Engineer: The target is an Arabidopsis Gnk2-homologous domain-containing protein: MYKHLLRKRCPRDKGAIIWYDQCLVDFSSLDTFGQINYDDNFCMPSTKNLIGDSISFEERLRLLDNLTEMAVTKIDRNIKGIKKAVLYAAGERRLGKNNLYGMVQCSGDLSVQGCNECMTYYTVHFQNCWKSKQGVRVLSRSCNFRYELYPFINPKGPYYTKF

The starting minibinder is: MSKEKKEKFKKKLQKLKDRMDKIMKKLKEEPSESSSDFLDDKLELLEKLFKRSMSALEFALKDGKKNYDKYFDKVEKMLLRVLEDALK

Structure prediction before any mutation:
């Protein structure tokens, strides 16, 4: 029980404890704090292709860009004496007969600029992976994003926007 | 990354910037009775994506990304896809 709990919860406040699965982000954060890690990343596209003009490439990019902007402008007031961006946003946009749902998350050690750079880098880097797909998950150590044509985040939760 | 590769990268970046500026200027100068506000919105996104993509590429240089030319080509391809959507 104690081992499993420690492996699921990285002790960020205490510095690096090397957990190859969950604390790998903290280890990178200690050596390259505030910098984007480009080494470990994955693109997991839906098997379903977009058909016709249902949701354009530009519309999907716009949602991700809008979510990134919200992630870096919303402030977490729970940090004592320091205003820090939440670095998370989720939301949806109605586009004709479809709804597009998205989520953006950046590592907590990134600046506003770092989060913007990480999101932009991976949307460009993996564009051939997701360009024709109904949904995608892009995962990296520094930022993650997802879009789908179905809801996957509770819209009543925090930092959720309907555009 | 060698000095020579950095210089090639800077030249490609300036070239892309000049191309985008010319396209943006031409699109803003052409009258469009039915699509003016729609086109302006697409051009704003395109300009934002261009700026962020160049900044992201500069950040990637710090972490030893070796295929800068491939990433730059991907940026150009993405911007062209957005432009094609804007012209529909």
């Amino acid at each position: 029980m104690y081992k499993h709990l420690l492996r699921k919860r990285c002790p960020r406040d205490k510095g690096a404890i090397i957990w190859y699965d969950q604390c790998l982000v903290d280890f990178s954060s200690l050596d390259t704090f505030g910098q984007i890690n480009y080494d470990d990343n994955f693109c997991m596209p839906s098997t379903k292709n977009l058909i016709g003009d249902s949701i354009s490439f530009e519309e999907r990019l716009r949602l991700l860009d809008n979510l990134t902007e919200m992630a870096v402008t919303k402030i977490d007031r729970n940090i004592k004496g320091i205003k820090k961006a939440v670095l998370y946003a989720a939301g949806e946009r109605r586009l004709g007969k479809n709804n597009l749902y998205g989520m953006v998350q950046c590592s907590g050690d990134l600046s506003v600029q770092g989060c913007n750079e990480c999101m932009t880098y991976y949307t460009v880097h993996f564009q051939n992976c997701w360009k024709s797909k109904q949904g995608v998950r892009v995962l990296s150590r520094s930022c993650n994003f997802r879009y789908e044509l179905y809801p996957f985040i509770n819209p009543k939760g925090p930092y959720y926007t309907k555009f | 990354m060698s000095k020579e590769k950095k210089e090639k990268f800077k030249k490609k970046l300036q070239k892309l910037k000049d191309r985008m500026d010319k396209i943006m200027k031409k699109l803003k100068e052409e009258p469009s009775e039915s699509s003016s506000d729609f086109l302006d919105d697409k051009l704003e996104l395109l300009e934002k994506l261009f700026k962020r993509s160049m900044s992201a590429l500069e950040f990637a240089l710090k972490d030893g990304k070796k295929n800068y030319d491939k990433y730059f080509d991907k940026v150009e391809k993405m911007l062209l896809r957005v432009l094609e959507d804007a012209l529909k």

Analyst: Every structure and binding outcome here is computed rather than measured.

Engineer: The first candidate combines Lys42Val, Lys48Arg and Arg52Ala. What do they replace?

Analyst: Salt bridges to the target: Lys42 pairs with Glu58, Lys48 with Asp65 and Glu69, and Arg52 with Asp65 while touching Thr120. Predicted affinity decreases, and no reliable pose emerges. Losing positive charge opposite this acidic patch may hurt, but the substitutions can't be separated. The starting design remains our template.

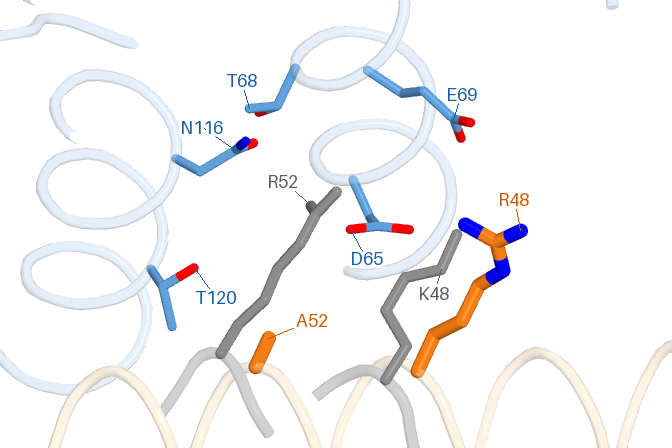
Arg52Ala and Lys48Arg overlaid on the earlier pose, with old side chains gray, new ones orange, and target residues including Asp65, Glu69 and Thr120 blue. Each close-up shows one of several predicted models, with close polar atoms joined by dashes; the discussion ignores those that don't recur across predictions.

Engineer: What about Asp41Ser, Arg52Leu and Lys74Leu?

Analyst: Asp41 pairs with target Arg62, Arg52 with Asp65, and Lys74 hydrogen-bonds with target His125 and Gln127. Predicted affinity decreases, so the template stays. The binder's placement is too uncertain to single out a cause.

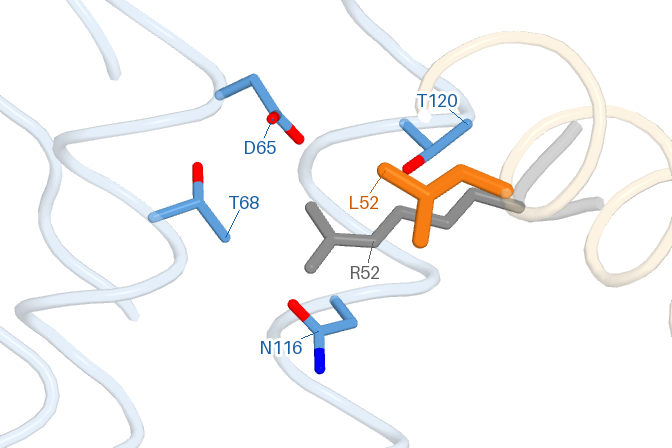
Arg52Leu overlaid on the earlier pose, near target Asp65, Asn116 and Thr120.

Engineer: And Leu45Phe alone?

Analyst: Leu45, in the binder's second helix, rests against target Glu58 and Arg62. Predicted affinity increases greatly. Phenylalanine keeps those contacts and reaches target Leu61 and Asp65. The broader ring probably fills the space better, outweighing polar contacts lost elsewhere. This becomes the template.

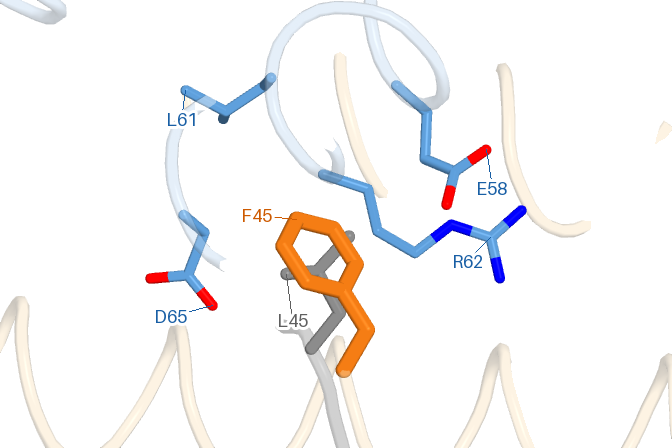
Leu45Phe with target Glu58, Leu61, Arg62 and Asp65.

Engineer: How does Asp85Phe fare?

Analyst: Asp85, in the third helix, touches target Ser56 and hydrogen-bonds to the backbone of Phe57 and Glu58. There is a large decrease in predicted affinity, with no dependable pose. A phenyl ring can't replace a carboxylate's hydrogen bonds, which may explain it. Asp85 stays.

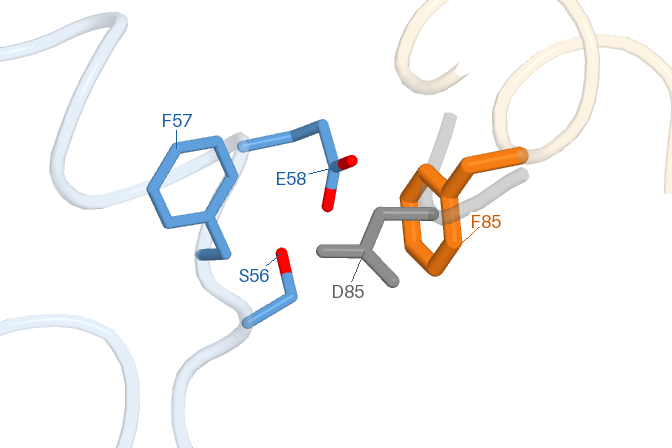
Asp85Phe with target Ser56, Phe57 and Glu58.

Engineer: What does Leu49Arg do?

Analyst: Leu49, in the second helix, lies against target Leu61. Predicted affinity increases. Arginine preserves that contact, adding a salt bridge to target Asp65 and a hydrogen bond to Thr123. Its long stem apparently stands in for leucine while its charged tip reaches polar partners. It joins the template.

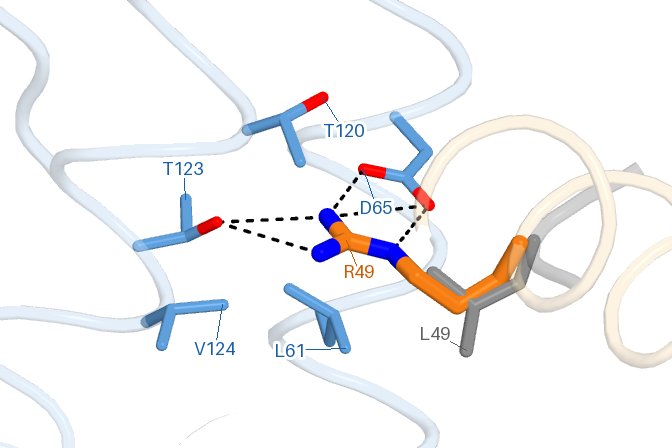
Leu49Arg with target Leu61, Asp65 and Thr123.

Engineer: Suppose we combine Arg19Glu, Lys74Glu and Met78Gln.

Analyst: Arg19, in the first helix, has no lasting target contact. In the third, Lys74 bonds through its backbone to target Gln127, and Met78 nestles among target Phe57, Leu61, Thr123, Val124 and Gln127. Predicted affinity is about unchanged. Glu19 stays uninvolved, Glu74 keeps the bond, and Gln78 retains most of the packing while bonding to Thr123's backbone. None is adopted.

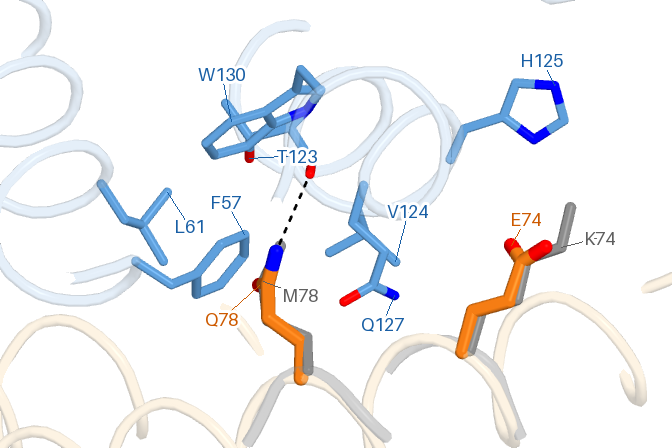
Met78Gln and Lys74Glu with target Phe57, Leu61, Thr123, Val124 and Gln127.

Engineer: And Lys65Val, Asp69Lys and Lys74Glu together?

Analyst: Lys65, in a binder loop, touches target Tyr121. Asp69, in the third helix, has no steady partner, and Lys74 has its backbone bond. Predicted affinity increases. Val65 settles against target Tyr38, and Glu74 adds a side-chain hydrogen bond to Gln127. Binder Arg52 and Phe59 also gain contacts. Any of these could contribute, and all three substitutions carry forward.

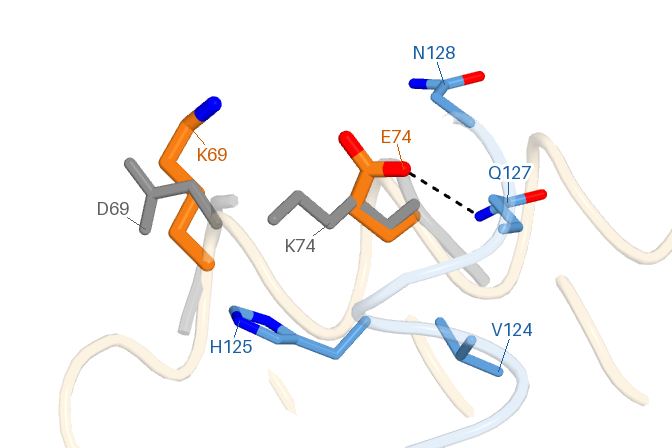
Lys74Glu and Asp69Lys with target Val124, His125, Gln127 and Asn128.

Engineer: What happens with Phe59Ala, Tyr71Phe and Val82Leu?

Analyst: Phe59, in the second helix, touches target Ile36, Gln113 and Glu117. In the third, Tyr71 meets target Tyr121 and Val124, and Val82 meets Phe57. The set brings an increase in predicted affinity. Ala59 keeps only Glu117, Phe71 keeps its partners, and Leu82 extends to target Glu58 and Leu61. Leucine's extra reach is a plausible cause, though it isn't isolated. All three enter the template.

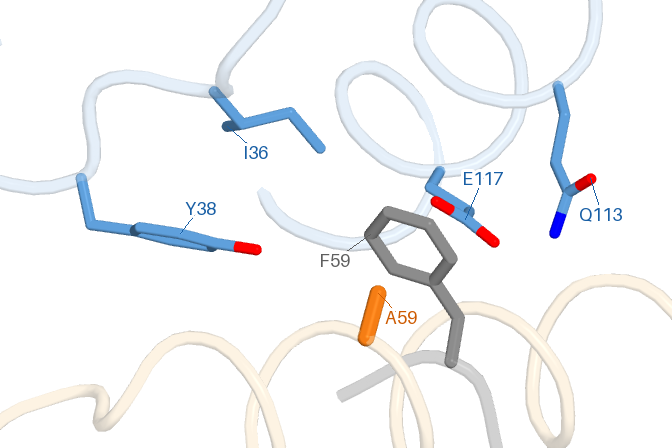
Phe59Ala with target Ile36, Tyr38, Gln113 and Glu117.

Engineer: What about Met78Gln by itself?

Analyst: Met78 now touches target Phe57, Leu61, Val124 and Gln127. Predicted affinity holds roughly steady. Glutamine loses Val124 but hydrogen-bonds to Gln127 and the target's Thr123 backbone, perhaps an even trade. Methionine stays.

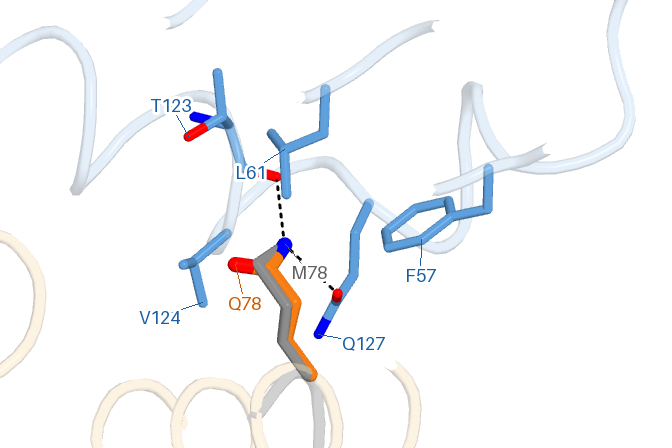
Met78Gln with target Phe57, Leu61, Thr123, Val124 and Gln127.

Engineer: And Arg52Leu on its own?

Analyst: Arg52, in the second helix, engages both the side chain and backbone of target Asp65. Predicted affinity barely moves. Leucine instead leans on target Asn116 and Thr120. That packing may compensate, especially with binder Arg49 now available to pair with Asp65. The template keeps Arg52.

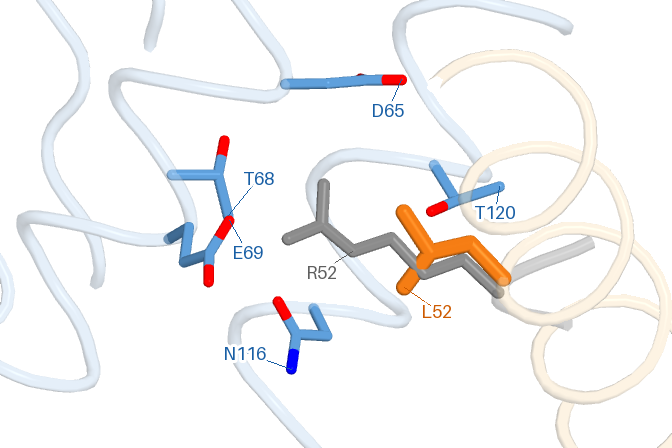
Arg52Leu with target Asp65, Asn116 and Thr120.

Engineer: How does Ala59Val compare?

Analyst: Ala59 touches target Glu117. Predicted affinity stays about level. Valine meets the same residue, so its added bulk seems to offer little. Alanine remains.

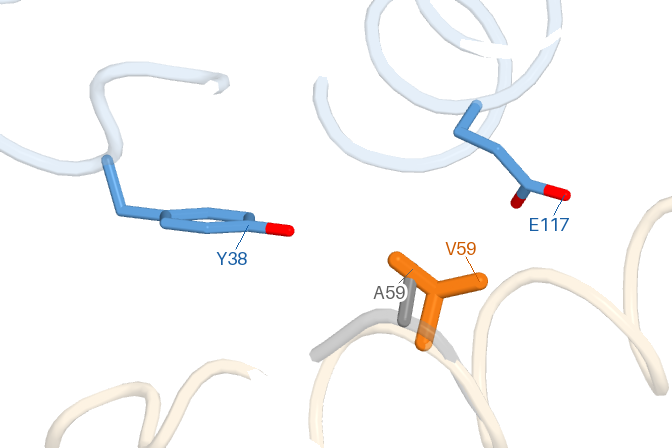
Ala59Val with target Tyr38 and Glu117.

Engineer: What comes of Val75Ala?

Analyst: Val75, in the third helix, sits against target Val124. There is no appreciable change in predicted affinity. Alanine still reaches Val124, suggesting a small side chain suffices. The template keeps valine.

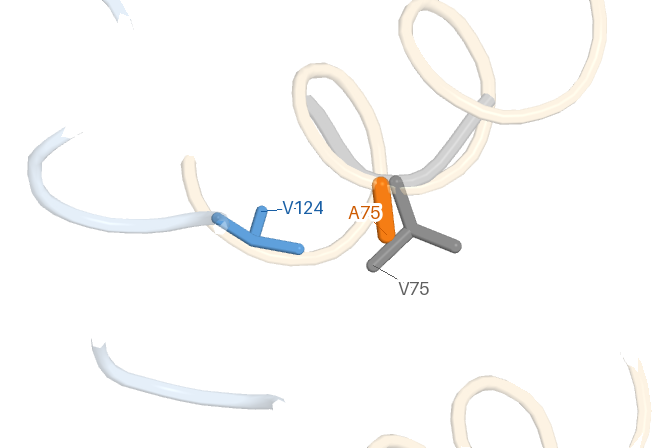
Val75Ala with target Val124.

Engineer: And Val65Trp?

Analyst: Val65, in the binder loop, touches target Tyr38. Predicted affinity decreases. Tryptophan adds target Tyr121, but the second helix loses polar contacts with target Glu58, Arg62 and Asp65, and binder Lys77 approaches the like-charged target Lys131. The bulky ring may shift the whole binder. Valine stays.

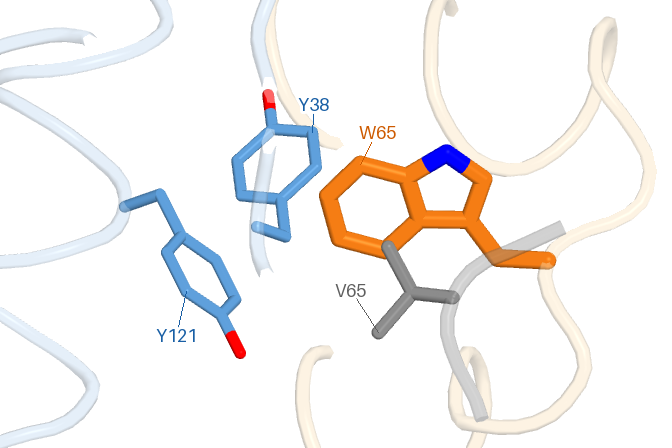
Val65Trp with target Tyr38 and Tyr121.

Engineer: What does Ala60Leu do?

Analyst: Ala60, in the second helix, only grazes target Tyr38. Predicted affinity decreases sharply. Leucine presses against target Tyr38 and Tyr121, while target Asp65 loses its contact with binder Phe45 and its backbone bond to Arg52. There may be too little room, so that leucine wedges the helix out of place. Alanine is kept.

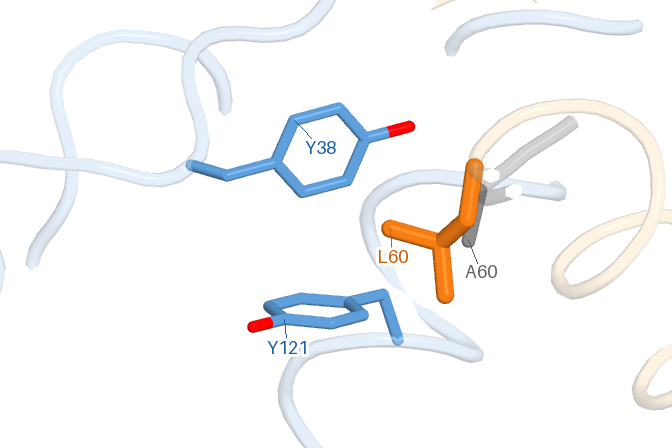
Ala60Leu with target Tyr38 and Tyr121.

Engineer: How about a candidate with Ser34Glu, Arg52Leu and Met78Gln?

Analyst: Ser34, in a loop, has no stable target contact, Arg52 holds target Asp65, and Met78 lies in the patch around target Phe57. Predicted affinity is much the same. Glu34 finds no partner, Leu52 meets target Asn116 and Thr120, and Gln78 exchanges some packing for hydrogen bonds. Those trades again appear to balance, and the template stands.

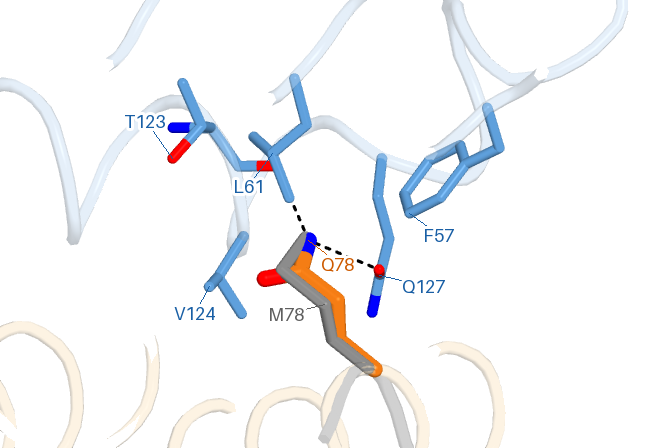
Met78Gln with target Phe57, Thr123 and Gln127.

Engineer: Which design is best overall?

Analyst: The template carrying Leu45Phe, Leu49Arg, Phe59Ala, Lys65Val, Asp69Lys, Tyr71Phe, Lys74Glu and Val82Leu. Its modelled interface is confident, and predicted affinity increases greatly over the start. Its sequence is: MSKEKKEKFKKKLQKLKDRMDKIMKKLKEEPSESSSDFLDDKLEFLEKRFKRSMSALEAALKDGVKNYKKFFDEVEKMLLRLLEDALK

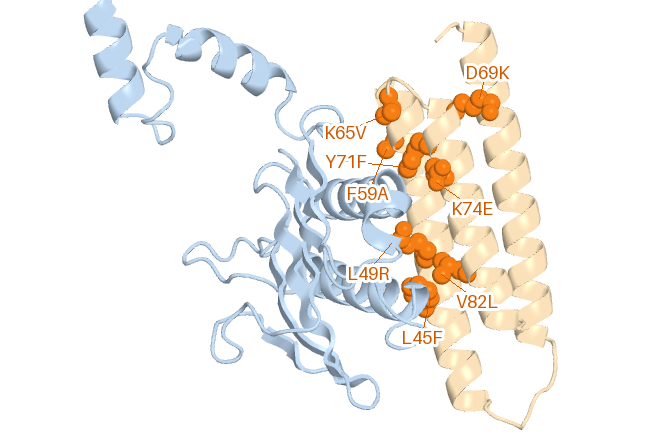
The final complex, with the target pale blue, the binder pale orange and substituted side chains as orange spheres.

Engineer: So what does this target want from a binder?

Analyst: The predictions favor two helices covering target Phe57, Leu61 and Val124, with positive side chains facing Glu58, Asp65 and Glu69. On the binder, the clearest preferences are phenylalanine at 45 and arginine at 49. Val65, Phe71, Glu74 and Leu82 also line the interface, though they are supported only in combinations.

Other binder positions look more tolerant: 52 takes arginine or leucine in the later template, 59 and 75 take alanine or valine, and 78 takes methionine or glutamine.

The predictions disfavor bulk at binder positions 60 and 65, even when it adds contacts, and phenylalanine in place of Asp85, although that aspartate isn't among the final design's contacts. They also suggest caution about removing several of the second helix's salt bridges at once.